**Single and Paired Swaps in a Minibinder Against an Actinomycete Winged Helix-Turn-Helix Regulator**

W88, a helix tryptophan, is the most distinctive residue of the target site. Near it on the target lie hydrophobic I85, acidic E91 and H92; farther off are the loop residues I5, G6 and T7 and the basic R4. The target is a winged helix-turn-helix transcriptional regulator from Actinomycetes. The binder is a 90-residue minibinder that met this surface mainly with its helices 2 and 3. All structures and binding effects described here were computed, and none was measured.

Target sequence: MLDRIGTKWTSMAVKVLAEAHPQEVRFAELRRRMAGVSQKMLSVTLRGMVRDGLVARRVEPTVPPRVHYRLTDLGLSLEGPLSAIRNWAEEHMAEIDHANARADDLPPDA

Starting design, the first template: SDEVRALRRALRFLRREVESAAERGGMSPKNVQPIKDWIRSISRRNVRDMSPDQARSLLAITREILRDIDELEREVIRRRRRRRRRRRRR

Predicted complex (target, then binder):
Amino acid sequence: MLDRIGTKWTSMAVKVLAEAHPQEVRFAELRRRMAGVSQKMLSVTLRGMVRDGLVARRVEPTVPPRVHYRLTDLGLSLEGPLSAIRNWAEEHMAEIDHANARADDLPPDA
Amino acid sequence: SDEVRALRRALRFLRREVESAAERGGMSPKNVQPIKDWIRSISRRNVRDMSPDQARSLLAITREILRDIDELEREVIRRRRRRRRRRRRR
């Protein structure tokens, strides 16, 4: 349901960052936890989220530099609605699958 | 700004759509409440606290949530209608 490219990666990033909140998450860890995301797509997604005030970015001055991310209060607020949509979709898919299993015990309508 | 006004309009529409989906039995209270809470939190932000870019992003997110609700409801209705036809058996 939320698998459109821009919305999919934003939703997954919010989920991962909310699970860690208030702890910051490094870029490499985000990438590992967001199955299928490329480095380029994750960078684009996070840059947009930082621009929009959903994510705070912090550079640790190591060699090479380490970049850390966490949700702002605004970004954290999105976990509620995004989670609710995800839960609703899962609940309806389970309900439909259960009803289909019972219907499979009946002959097809000829 | 135009962006903030569009966002507020979309949030009012989302609230009505979520409440309507709950009345039709398509959306349980545990899934309705977080969306309503989010709408309230965004609605309480004043114009100074929200840049046009933030309003545009939140508007896009609000529209995606609206589309997801509409798509989920249509799919549930479609599958329930097919199940009813199978159960009638004539």
């Amino acid at each position: 349901m939320l698998d459109r490219i821009g919305t999919k990666w934003t939703s997954m990033a919010v989920k991962v960052l909310a699970e860690a909140h208030p702890q910051e998450v490094r870029f490499a860890e985000l990438r590992r936890r967001m199955a299928g995301v490329s480095q380029k797509m994750l960078s684009v997604t996070l840059r947009g989220m930082v621009r929009d005030g959903l994510v705070a970015r912090r550079v640790e001055p190591t060699v090479p530099p380490r970049v850390h991310y966490r949700l702002t209060d605004l970004g954290l607020s999105l976990e509620g609605p995004l989670s609710a949509i995800r839960n609703w979709a899962e609940e309806h898919m389970a309900e439909i699958d259960h009803a289909n299993a019972r219907a499979d015990d009946l002959p097809p309508d000829a | 700004s135009d962006e903030v006004r569009a966002l507020r309009r979309a949030l009012r529409f989302l609230r009505r759509e979520v409440e309507s989906a709950a009345e039709r039995g398509g959306m349980s209270p545990k899934n309705v409440q977080p969306i309503k809470d989010w709408i309230r939190s965004i609605s309480r932000r004043n114009v100074r606290d929200m840049s046009p870019d933030q309003a545009r992003s939140l508007l896009a997110i609000t529209r995606e949530i609206l589309r997801d609700i509409d798509e989920l409801e249509r799919e549930v209705i479609r599958r329930r209608r097919r199940r009813r036809r199978r159960r009638r058996r004539r």

1. The first variant joined I69M + R83F, both on binder helix 3. In the template, I69 lay against the target's I85 and W88, and R83 against A99. The pair was computed to be neutral, and the template stayed. M69 kept both of its neighbors, while F83 touched A99 and N100. Trading one hydrophobic side chain for another at 69 probably changed little, though the two swaps were not separated.

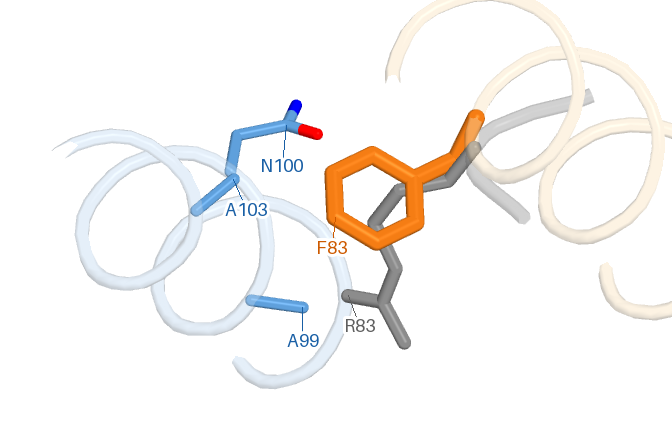
Close-up of R83F, with the old binder laid onto the new pose: old side chain gray, new one orange, and target residues A99, N100 and A103 blue. Throughout, dashed lines are the polar contacts of just the one model drawn; some don't hold up in repeat predictions, and the text doesn't count them.

2. The next variant combined N31G + I42V on helix 2. N31 had rested against the target's A84 and W88 and hydrogen-bonded to E91; I42 had only grazed L74 and S77. This variant was predicted to bind worse and was dropped. G31 kept only a faint contact with A84, V42 had no lasting one, and the pose shifted, costing the salt bridge between binder K30 and target E91. Glycine has no side chain to replace asparagine's contacts, a likely factor, but the pair leaves the cause open.

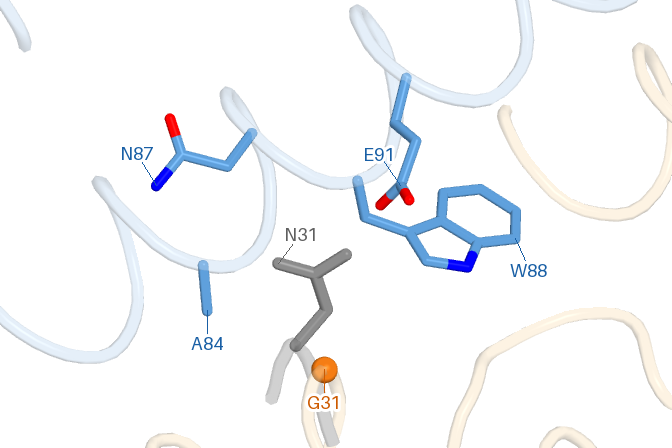
Close-up of N31G near target residues A84, N87, W88 and E91.

3. W38N changed a helix 2 tryptophan that hydrogen-bonded to the target's S77 and lay against S77, L78 and P81. It was expected to hurt badly, and the template was kept. The model gave no reliable pose, so there were no new contacts to read. Asparagine is smaller and more polar, and presumably could not cover the same hydrophobic patch.

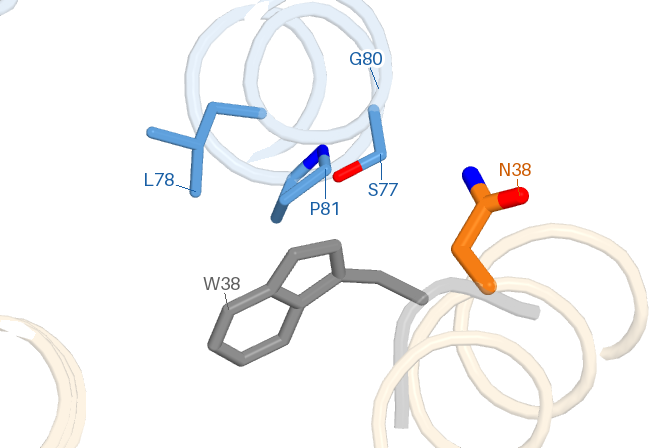
Close-up of W38N, laid onto the earlier design's pose, with target residues S77, L78, G80 and P81.

4. L72Y altered a helix 3 leucine that sat against the target's W88 and A89. By the score it was level with the template, which stayed in place. Y72 held both neighbors, and binder R79 gained a hydrogen bond to H92, while binder R80 lost its salt bridge with E95. Tyrosine's aromatic ring was probably hydrophobic enough to stand in for leucine.

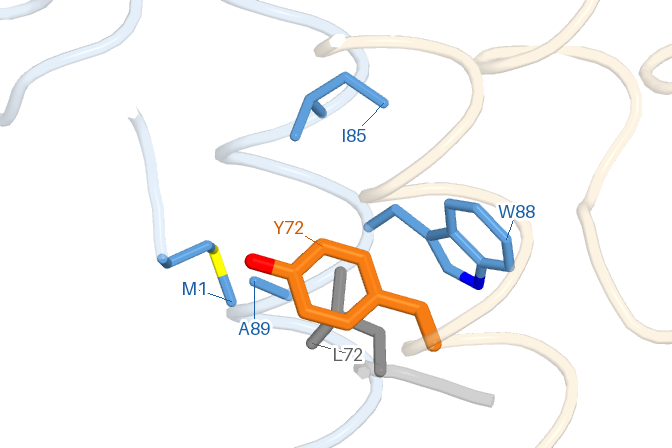
Close-up of L72Y near target residues M1, I85, W88 and A89.

5. A60R + R88L changed two helix 3 positions, neither of which had a lasting contact with the target. The variant was predicted to bind better and became the new template. R60 formed a salt bridge with the target's D52, despite sitting near the similarly charged R51; L88 still touched nothing lasting. The pose also shifted. The new charge pairing is a plausible source of the gain, but the swaps were never tested apart.

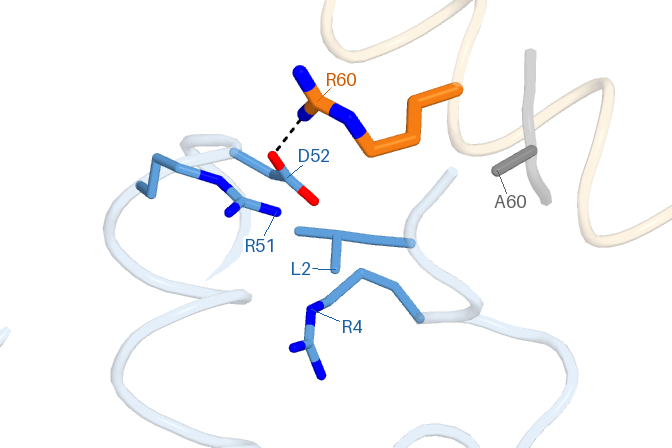
Close-up of A60R near target residues L2, R4, R51 and D52.

6. S28P, in the loop before helix 2, replaced a serine that only brushed the target's E91. This variant was superior by the score, and it replaced the template. P28 lay against W88 and H92, and the hydrogen bond of binder N31 moved from E91 to the backbone of A84. Proline's larger, less polar side chain likely suited the aromatic W88 better than serine did.

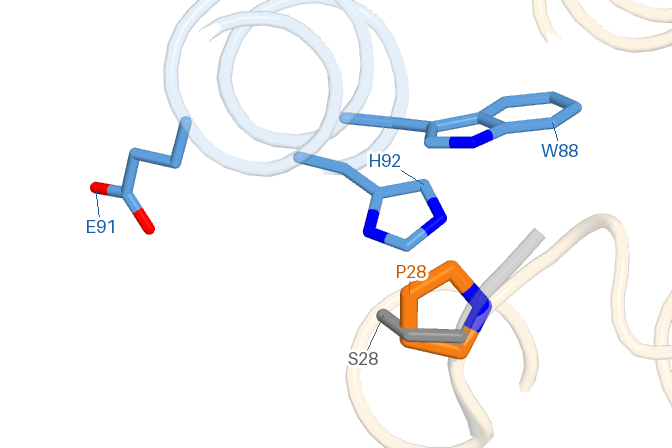
Close-up of S28P near target residues W88, E91 and H92.

7. E64S + D68T changed two helix 3 acids. E64 had only light contact with the target's G6 and T7, whereas D68 touched I5 and T7 and hydrogen-bonded to T7 and to the backbone of G6 and T7. The pair was computed to be strongly unfavorable, so the template remained. S64 and T68 made only weak contacts, and binder L72 lost M1 and I5. Losing D68's hydrogen bonds probably mattered, though E64S may have contributed.

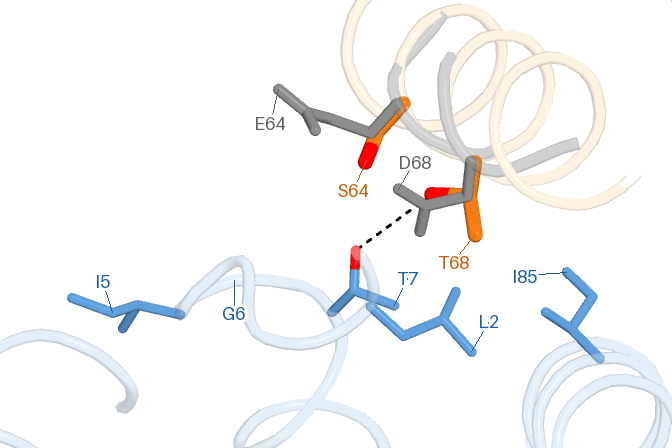
Close-up of D68T and E64S near target residues L2, I5, G6, T7 and I85.

8. I65L exchanged a helix 3 isoleucine that rested against the target's I85. It was predicted to bind more weakly and was not kept. L65 had only slight contact with P81, L82 and I85, and binder D68 lost its hydrogen bonds to the backbone of G6 and T7. Leucine and isoleucine are equally large and similarly nonpolar, so the side chain's shape was probably what counted.

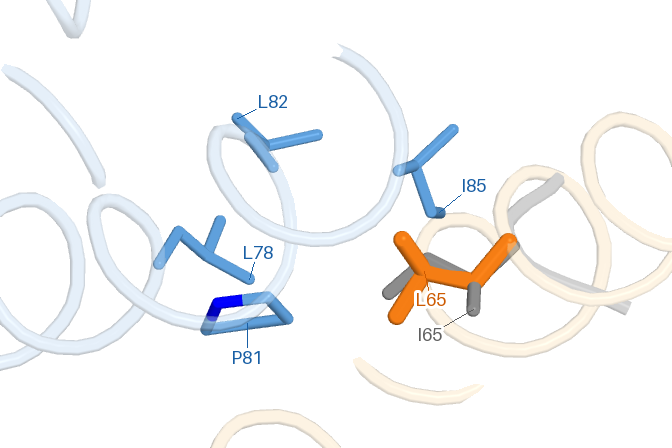
Close-up of I65L near target residues L78, P81, L82 and I85.

9. M27G + E71W paired a loop swap with one on helix 3. M27 had lain against the target's W88, and E71 had formed a salt bridge with R4. The variant was inferior by the score, leaving the template unchanged. G27 made backbone hydrogen bonds to W88 and H92, and W71 rested against M1, R4 and I5, but K30's salt bridge with E91 disappeared. Tryptophan cannot replace glutamate's charge beside R4, which may have hurt; the share of each swap is unknown.

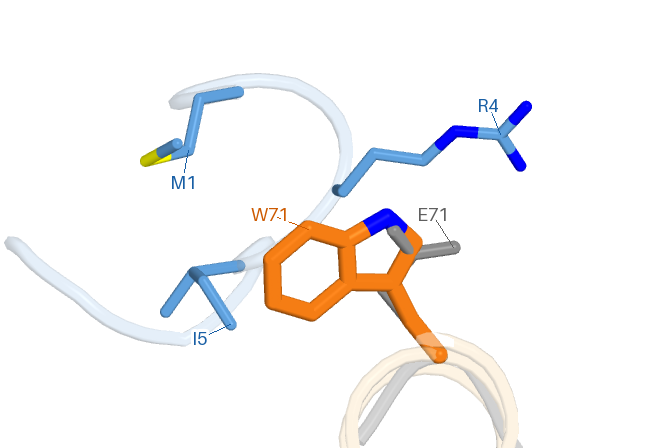
Close-up of E71W near target residues M1, R4 and I5.

10. P28A took the loop proline that lay against the target's W88 and H92 and made it alanine. The variant was expected to hurt, and the proline stayed in the template. A28 had no lasting contact, and the salt bridge between binder E75 and target R4 was also lost. Alanine is probably too small to cover what proline covered.

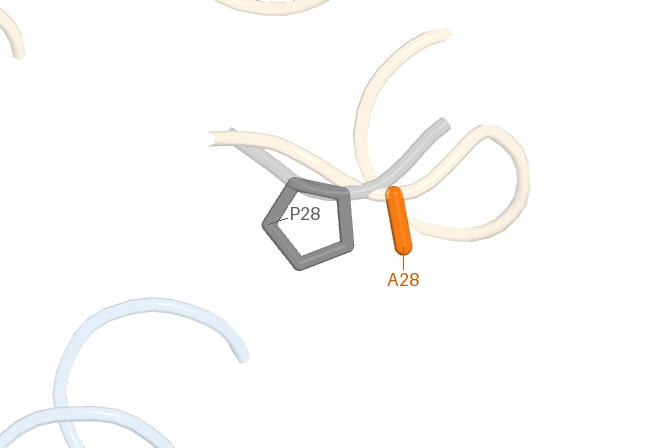
Close-up of P28A, with the old binder laid onto the new pose; no target residue is close enough to be drawn.

11. L72V + R83A shortened two helix 3 side chains. L72 had touched the target's M1, I5, W88, A89 and M93, and R83 had touched N100. Together they were predicted to make no real difference, and the template held. V72 kept M1, W88 and A89, while A83 barely reached N100. Valine is still hydrophobic, which may explain the tolerance at 72, although the pair was not split.

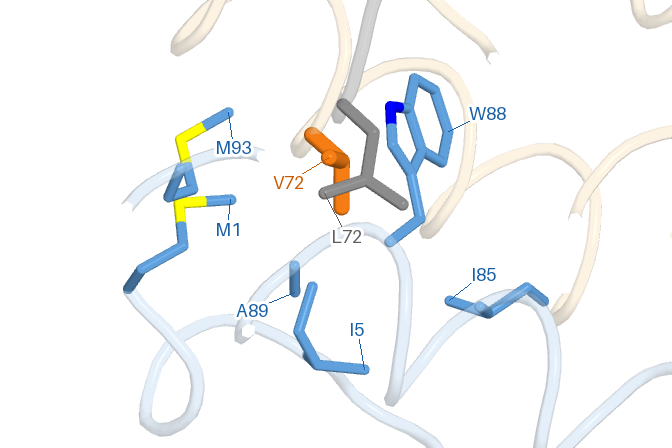
Close-up of L72V near target residues M1, I5, I85, W88, A89 and M93.

12. N31H replaced the helix 2 asparagine that touched the target's W88 and hydrogen-bonded to the backbone of A84. The result was computed to be about even, so the template was retained. H31 lay against N87, W88 and E91 and hydrogen-bonded to E91. Histidine is both polar and aromatic, which probably let it exchange one set of contacts for another.

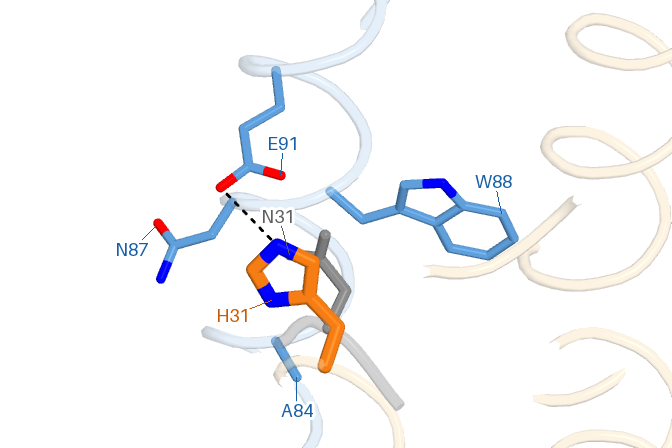
Close-up of N31H near target residues A84, N87, W88 and E91.

13. D68R tested the helix 3 aspartate alone, with its hydrogen bonds to the target's T7 and to the backbone of G6 and T7. It was predicted to bind far more weakly, and the template stood. R68 lay against I85 instead, and binder L72 lost M1 and I5. Binder E64 gained a hydrogen bond to T7, evidently not enough to compensate. Arginine is longer and carries the opposite charge, a likely reason for the failure to keep aspartate's contacts.

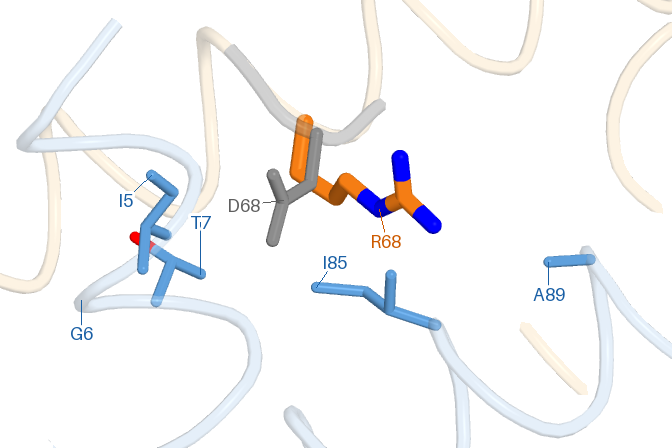
Close-up of D68R near target residues I5, G6, T7, I85 and A89.

14. D68M + R79S came next, both on helix 3. Besides the D68 contacts, this removed R79's salt bridge with the target's D97 and its hydrogen bond to the backbone of M93. The variant was predicted to bind worse and was set aside. M68 rested against T7, L82 and I85, and S79 against I96. Methionine has no charge to replace aspartate's, but the loss of R79 may weigh equally.

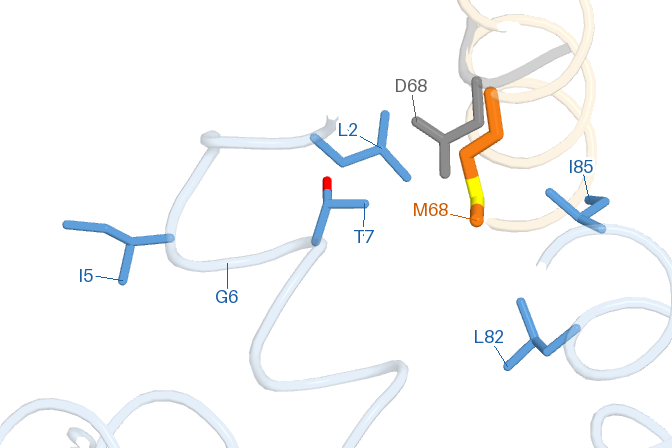
Close-up of D68M near target residues L2, I5, G6, T7, L82 and I85.

15. E75L removed a helix 3 glutamate that touched the target's M1 and M93 and formed a salt bridge with R4. By the score it neither gained nor lost, and the template stayed. L75 kept only M1. A nonpolar side chain suits methionine, which may have offset the missing charge pair.

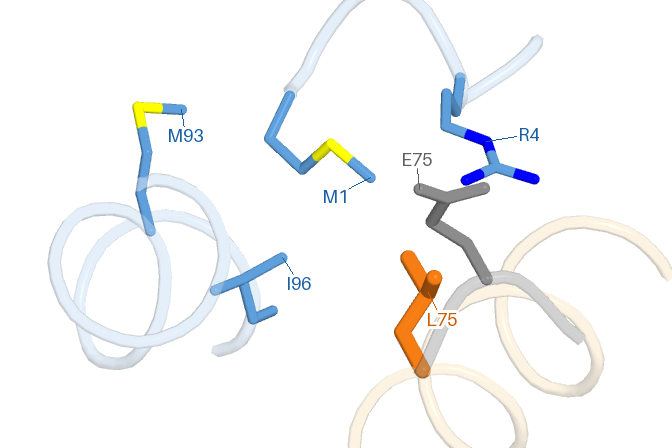
Close-up of E75L near target residues M1, R4, M93 and I96.

16. I65T + D68A changed two helix 3 positions: I65, against the target's I85, and D68, bonded to the G6 and T7 loop. The pair was computed to be highly unfavorable and was rejected. T65 had no lasting contact, and A68 only skimmed I85. Both replacements are smaller than the originals, and A68 cannot make side-chain hydrogen bonds; the damage cannot be divided between them.

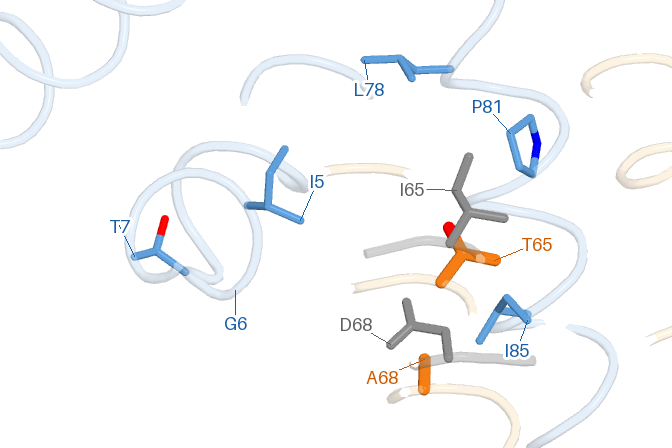
Close-up of D68A and I65T near target residues I5, G6, T7, L78, P81 and I85.

The best design overall was therefore the template from the sixth variant, carrying A60R, R88L and S28P. It was predicted to bind far better than the starting design.

Final design: SDEVRALRRALRFLRREVESAAERGGMPPKNVQPIKDWIRSISRRNVRDMSPDQARSLLRITREILRDIDELEREVIRRRRRRRRRRLRR

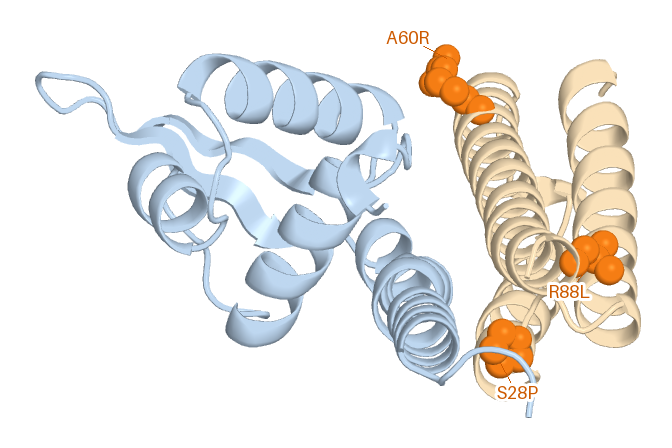
The whole final complex, target pale blue and binder pale orange, with side chains that differ from the start shown as orange spheres.

**What this target wants from a binder**

The predictions favor an acidic side chain at binder position 68, hydrogen-bonded to the target's G6 and T7 loop. Every replacement there scored worse, though only D68R was tested alone. They also favor a large aromatic at 38 against S77, L78 and P81, where asparagine was the only alternative tried, and isoleucine at 65 beside I85, where even leucine fell short.

Near W88, proline at 28 was preferred over both serine and alanine. Arginine at 60 can pair with D52, but its benefit was seen only together with R88L. Position 72 appeared to accept several hydrophobic side chains, position 31 accepted histidine, and position 75 accepted leucine in place of glutamate.

What to avoid most clearly is a positive charge at 68 or a small polar residue at 38. Glycine at 31, the loss of E71 opposite R4 and the loss of R79 opposite D97 also look risky, but each was tested only alongside another swap.